The target surface in this story takes in a short helix, a nearby strand and the loops around them, mixing charged and aromatic side chains. It belongs to a DUF952 domain-containing protein from Chloroflexota, and the binder is a nanobody.

Target: MGIILHITSQATWEAARAAGSYQADTLATEGFIHCSTPTQVIGVANGRFRGQTGLTLLCIEETRVRAAVRYEDCDETGQQFPHIYGPLNLDAVTQALPFPPQADGTFALPPLVPSQRGDEAA

Starting nanobody: QVQLVESGGGLVQAGGSLRLSCAASGSTLPITLMGWYRQAPGKQREVVATSLDSGTTYYADSVKGRFTISRDNDKNTVDLQMNNLKPEDTADYYCRAAVRLPRGLVKHYWGQGTQVTVSS

In silico complex, binder last:
């Protein structure tokens, strides 16, 4: 119960903000949005996103997600990953952080700050 | 070990309706998700609708308001009522089920598919 993380492109995130909800491509193809805990996310980034630029890390407050969140191991890794079974409501996203690769193509976890409130948004 | 059997596909004129059915057999473990996916020629397979064991459903935007998923947890069946069909709904339709195994492992199974053709 806390912060879960999702790696996406900056372009996809900007489109989601304009549309009012986030629907990852995997929601269409697999039926859910893939997320990670803070301890899982760098392994995922290095394994699946190595060297990719233009990425954004979404910090999501799990208790604010309206769709069902289920922790599942779909790849027989021995780890259960959070999956969001529906569109992601944007008020669950507390931060959207630039997520560039390091010089060697691997990723480091940026500082995560829990959302305090959105009092200066407008 | 889990087998999924689809039925109900066929040829239908635009504006018509079809009902797809899928039955899962071969496992006593919980089936946490049942749903329908489709693949048109030359395209990626895409989700059409899913139903979680909780009763929560999801629909692709392209089918909202026209398709209805329903699930019978006692019979381990999932149906897809497809109304107001359009030529772009032409595809192979696949049933999918997710089974929760010990230690939180989830394994997904696919049916063989049933063809839906919508003619103008």
């Amino acid at each position: 119960m806390g912060i879960i993380l999702h790696i996406t492109s900056q372009a996809t995130w900007e489109a989601a903000r304009a549309a009012g909800s986030y629907q990852a491509d995997t929601l269409a193809t697999e039926g859910f949005i893939h997320c990670s805990t803070p301890t899982q996310v760098i392994g995922v980034a290095n394994g699946r996103f190595r060297g990719q630029t233009g990425l954004t890390l979404l910090c999501i407050e799990e208790t604010r997600v309206r769709a069902a969140v289920r922790y599942e191991d779909c790849d027989e890794t021995g780890q259960q990953f959070p999956h969001i079974y529906g569109p992601l409501n944007l008020d669950a996203v507390t931060q959207a952080l630039p997520f560039p690769p390091q010089a060697d193509g691997t990723f480091a976890l940026p500082p995560l700050v829990p959302s305090q409130r959105g009092d200066e948004a407008a | 070990q889990v087998q999924l059997v689809e039925s109900g596909g066929g040829l239908v004129q635009a504006g018509g309706s079809l009902r797809l059915s899928c039955a899962a057999s071969g496992s006593t473990l919980p089936i946490t998700l049942m749903g329908w996916y489709r693949q048109a020629p030359g395209k990626q397979r895409e989700v059409v609708a899913t139903s979680l064991d909780s009763g929560t459903t999801y629909y692709a935007d392209s089918v909202k308001g026209r398709f209805t998923i329903s699930r019978d947890n006692d019979k381990n069946t999932v149906d897809l009522q497809m109304n107001n069909l359009k030529p772009e709904d032409t595809a192979d339709y696949y049933c999918r089920a997710a089974v929760r195994l010990p230690r939180g492992l989830v394994k997904h199974y696919w049916g063989q598919g049933t063809q839906v053709t919508v003619s103008s």

Residues are numbered sequentially along each chain, not by an antibody scheme. Every structure and change in binding here is a computer prediction, with no lab measurement behind it.

What does Y58F do in the nanobody's CDR2? The starting design has no reliable placement on the target, so Y58 has no known partners. Predicted binding is weaker. The candidate is also unplaced, leaving no contacts to explain why.

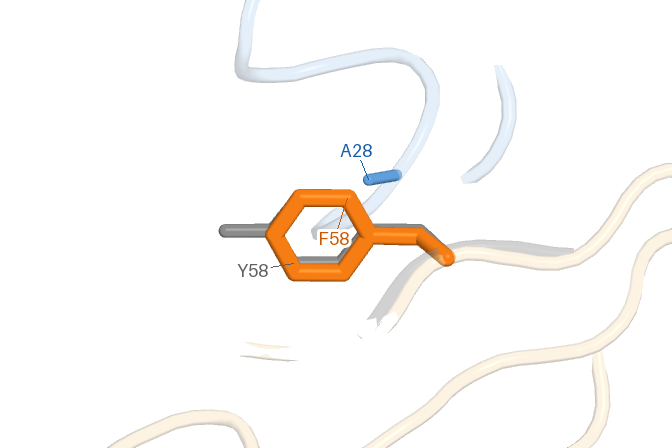
Y58F near target A28, with the old binder overlaid on the new pose; close-ups show old side chains in gray, new ones in orange and target residues in blue. Here and below, any dashes link polar atoms that lie close in one sampled model; the discussion ignores those that don't recur across predictions.

How about H108F in CDR3? H108 likewise has no dependable contacts. Predicted binding is much stronger, making this the best design so far. The nanobody now settles into place with F108 against target E30 and F32. A nonpolar ring probably suits the neighboring aromatic ring and the carbon stretch of the glutamate.

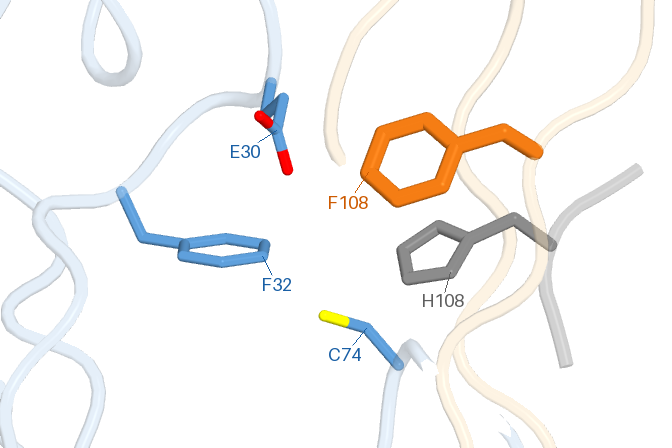
H108F with target E30, F32 and C74.

What happens with S54D in CDR2, where the serine makes no consistent target contact? The substitution is predicted to be harmless, with no real gain, and is not kept. D54 forms a salt bridge with target R70, but the pose shifts and other contacts are traded, including the loss of nanobody V47 against target T29. The gains and losses may cancel.

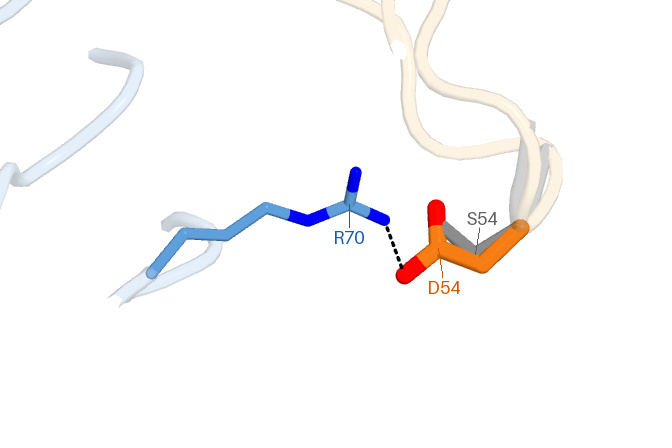
S54D with target R70, the old binder overlaid on the new pose.

And R96H, at the base of CDR3? R96 hydrogen-bonds to the backbone of target T29. This one is predicted to be helpful, so H108F+R96H becomes the best design so far. H96 makes the same bond, and the contacts do not explain the gain. Perhaps the shorter, less flexible side chain holds it at a lower cost.

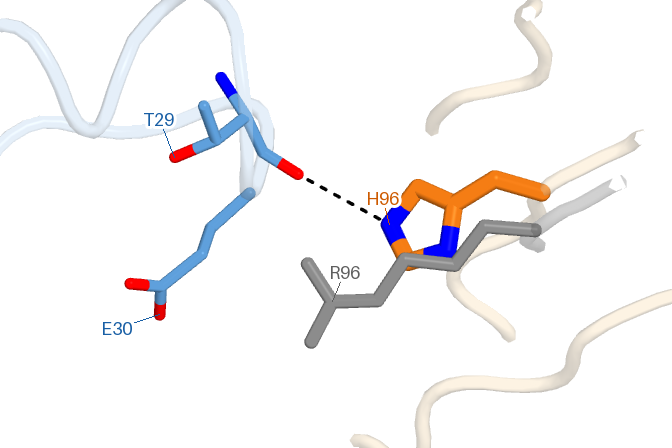
R96H with target T29 and E30.

What if F108R puts a positive charge where the ring rests on target E30 and F32? Predicted binding drops sharply. The nanobody loses its defined position, which suggests that a charge near E30 cannot replace the ring's snug fit.

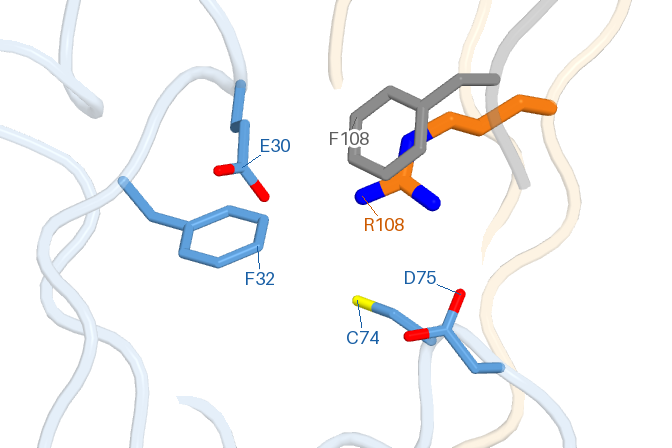
F108R with target E30, F32, C74 and D75.

How does T50F fare in CDR2? T50 touches target A28 and hydrogen-bonds to its backbone. Predicted binding is about the same, and the threonine stays. In a shifted pose, F50 lies against target G31 and Y85, possibly making up for the lost grip on A28.

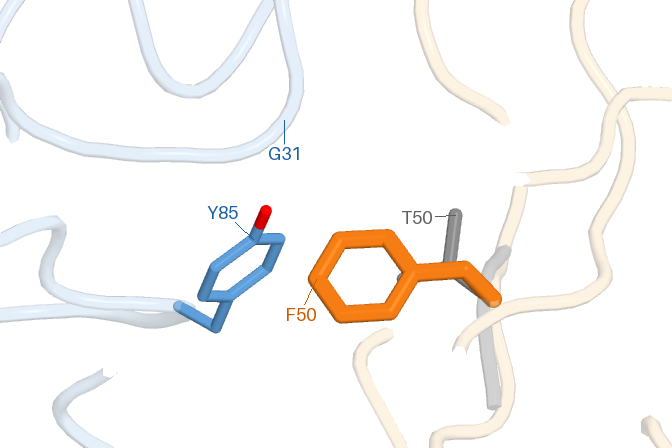
T50F with target G31 and Y85, the old binder overlaid on the new pose.

What does S54D do now that H96 is present? S54 still has no steady partner. This time the substitution is predicted to be very harmful, and no convincing pose emerges. Contacts offer no explanation, but the two S54D candidates differ only at position 96, so a result on one background need not carry to another.

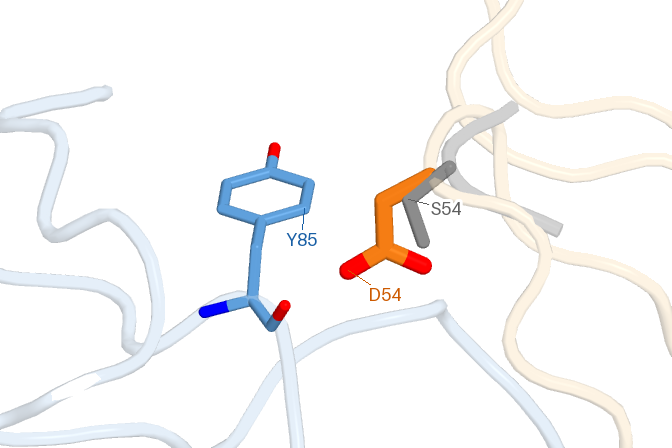
S54D near target Y85, the variant overlaid on the earlier design's pose.

What about T50I, again replacing the threonine that bonds to target A28? Predicted binding is much weaker. The nanobody adopts a different pose, with I50 against target Y85. Phenylalanine gave up the hydrogen bond too, so that loss cannot be the whole reason. The branched isoleucine may compensate less well than a flat ring.

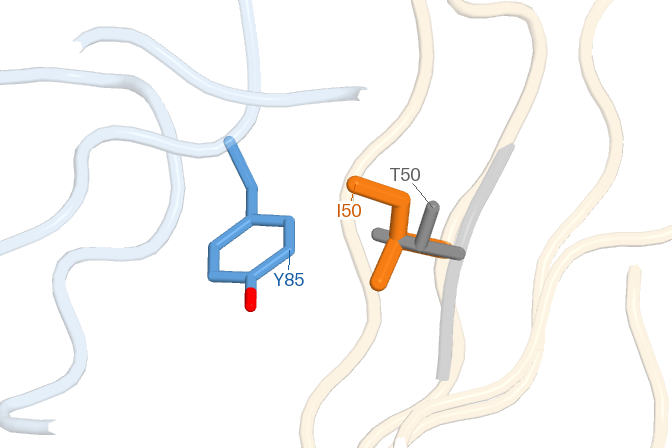
T50I with target Y85, the old binder overlaid on the new pose.

Where does Y58P lead? In the best design so far, Y58 leans on target A28. The substitution is predicted to be harmful. P58 still reaches A28, and nanobody R100 gains a hydrogen bond to target Y85. However, nanobody L33 and L52 leave target G31, and nanobody T32 leaves Y85. Proline's constrained backbone may disturb the surrounding fit.

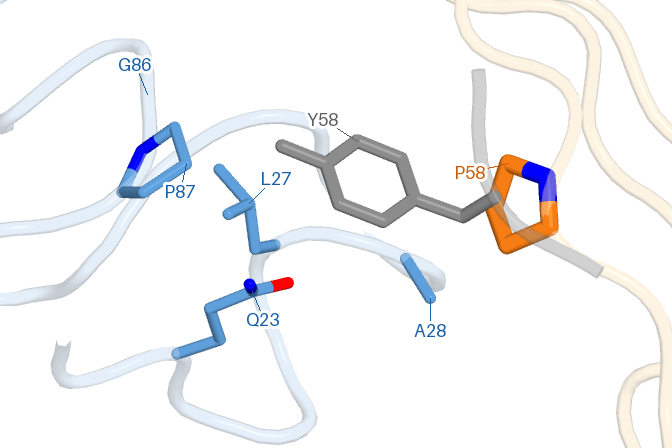
Y58P with target Q23, L27, A28, G86 and P87.

What comes of F108G, which removes the side chain lying against target E30 and F32? Predicted binding falls a long way. The model can no longer place the nanobody with confidence, as expected if that ring anchors it.

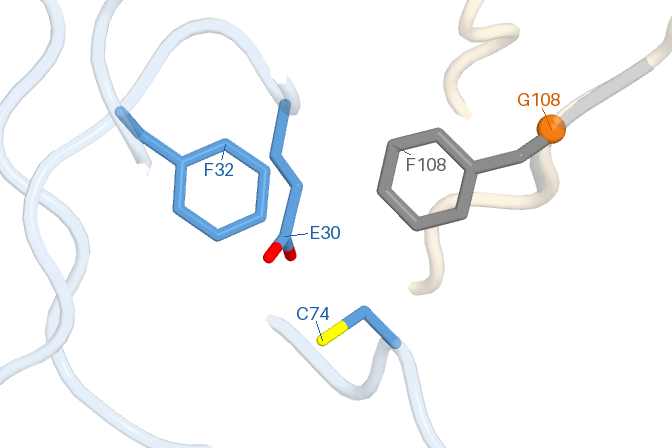
F108G near target E30, F32 and C74, the variant overlaid on the earlier design's pose.

How does CDR3 respond to R100I? R100 forms a salt bridge with target E72 while lying against target R70, a like charge. The substitution is predicted to be very harmful. The pose becomes uncertain, suggesting that the salt bridge is worth more than any relief from repulsion.

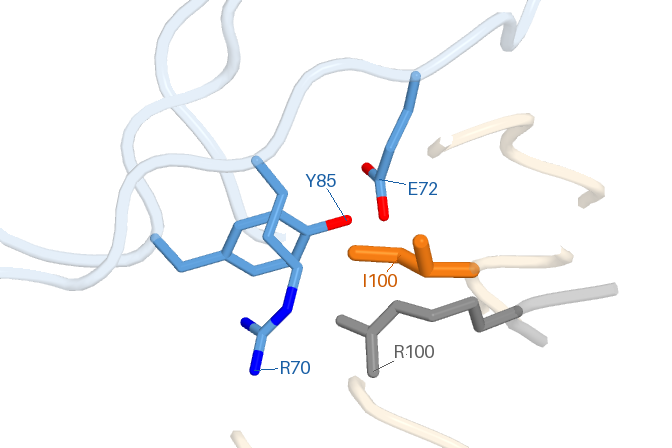
R100I near target R70, E72 and Y85, the variant overlaid on the earlier design's pose.

What about Y58W, a larger ring in place of the tyrosine on target A28? Predicted binding hardly changes, and Y58 is retained. W58 covers the same alanine. Tyrosine and tryptophan are both large rings with a polar group, which may be what this site likes, although the phenylalanine comparison comes from an unplaced design.

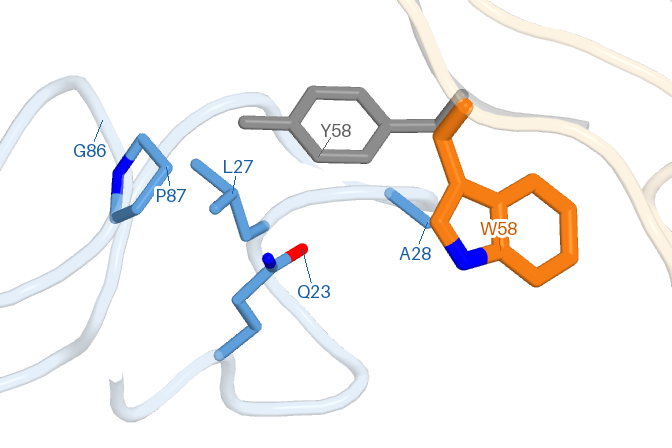
Y58W with target Q23, L27, A28, G86 and P87.

What is the effect of V106Y in CDR3? V106 nestles against target E72 and C74, and its backbone hydrogen-bonds to that of target D73. Predicted binding is far weaker. No trustworthy pose remains, perhaps because tyrosine is too bulky to let the two backbones meet.

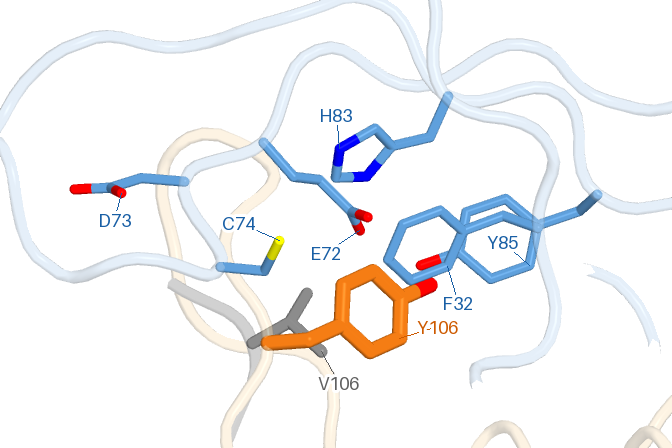
V106Y near target F32, E72, D73, C74, H83 and Y85, the variant overlaid on the earlier design's pose.

What does F108Y do by adding a hydroxyl to the ring on target E30 and F32? Small as it is, the substitution is predicted to be very harmful. Y108 only grazes target E30, F32 and C74, while nanobody L33, Y37 and T50 lose packing along the helix and adjoining loop. The site seems to have little room for the added polar tip.

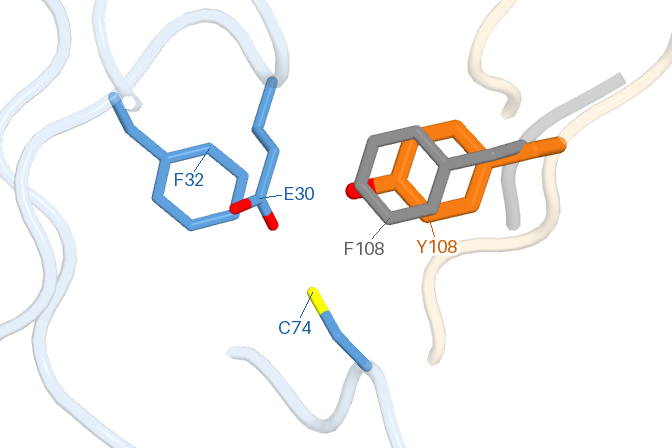
F108Y with target E30, F32 and C74.

And F108W, with a double ring at that same spot? Predicted binding is again much weaker. W108 keeps both partners, and nanobody R100 moves away from target R70 and onto E72. But nanobody H96 loses its bond to target T29, and nanobody L33 leaves target G31. The extra bulk probably displaces neighboring contacts.

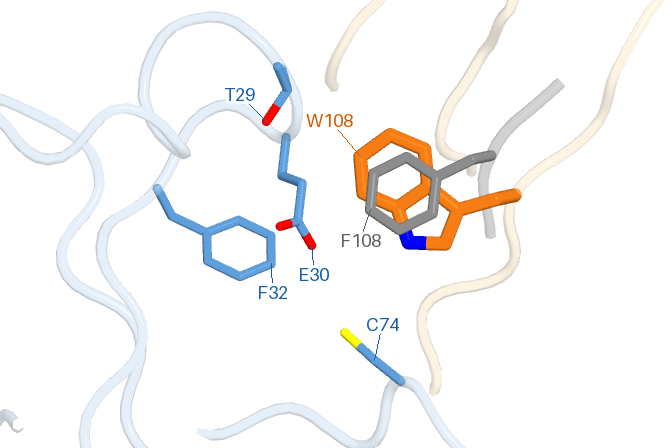
F108W with target T29, E30, F32 and C74.

How does L105R play out, where the CDR3 leucine sits against the acidic target residues D73 and E76? It is predicted to be harmless but no better, so L105 stays. R105 merely brushes D73, and nanobody K107 loses its salt bridge to E76. A positive charge beside acids does not guarantee a new ion pair.

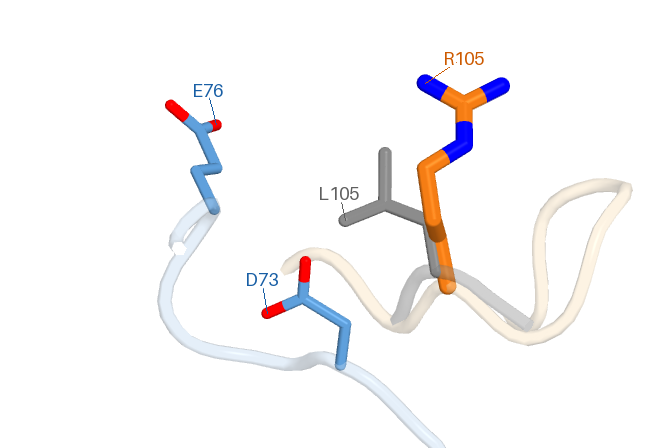
L105R with target D73 and E76.

What happens with R100M, a long, uncharged replacement for the arginine that touches target R70 and pairs with E72? Predicted binding weakens greatly. As with isoleucine, the nanobody has no settled position. Both results point to the charged tip of arginine as something a hydrophobic chain cannot replace.

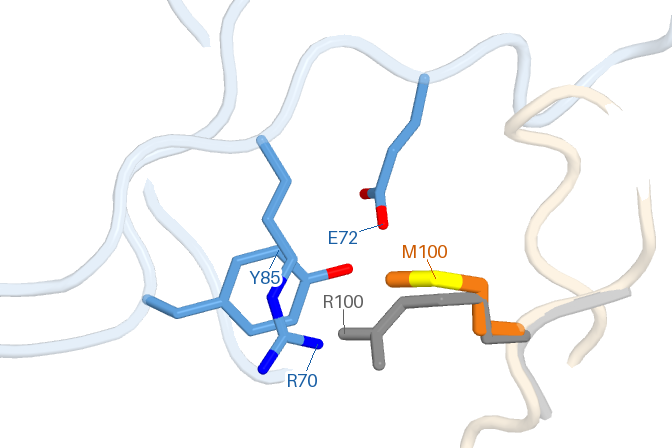
R100M near target R70, E72 and Y85, the variant overlaid on the earlier design's pose.

The best design overall is H108F+R96H. Its predicted binding is much stronger than the starting nanobody's, though the modelled interface is only moderately confident.

Final nanobody: QVQLVESGGGLVQAGGSLRLSCAASGSTLPITLMGWYRQAPGKQREVVATSLDSGTTYYADSVKGRFTISRDNDKNTVDLQMNNLKPEDTADYYCHAAVRLPRGLVKFYWGQGTQVTVSS

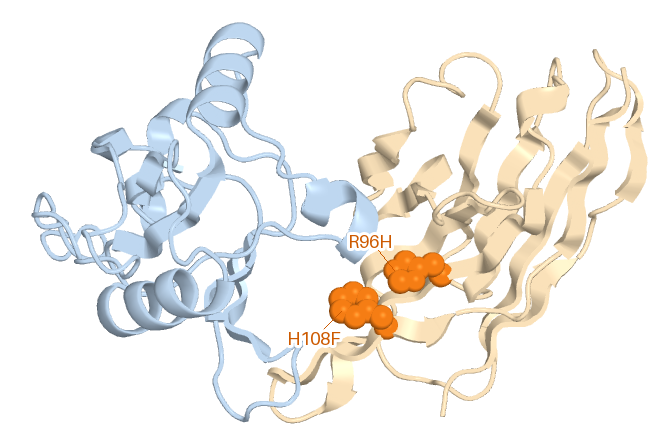
The final complex, with the target in pale blue, the nanobody in pale orange and the substituted side chains as orange spheres.

So what does this target want from a binder? The predictions favor phenylalanine at nanobody position 108, against target E30 and F32, where histidine, arginine, glycine, tyrosine and tryptophan all fare far worse. They favor arginine at 100 to pair with target E72, and a compact valine at 106, where the nanobody backbone meets that of target D73.

Along the target's helix, they favor histidine at nanobody position 96, bonded to the T29 backbone, and tyrosine or tryptophan at 58, over A28. Position 50 accepts threonine or phenylalanine, and 105 accepts leucine or arginine. The predictions argue against isoleucine at 50, proline at 58, tyrosine at 106, hydrophobic replacements at 100, and aspartate at 54 when H96 is present.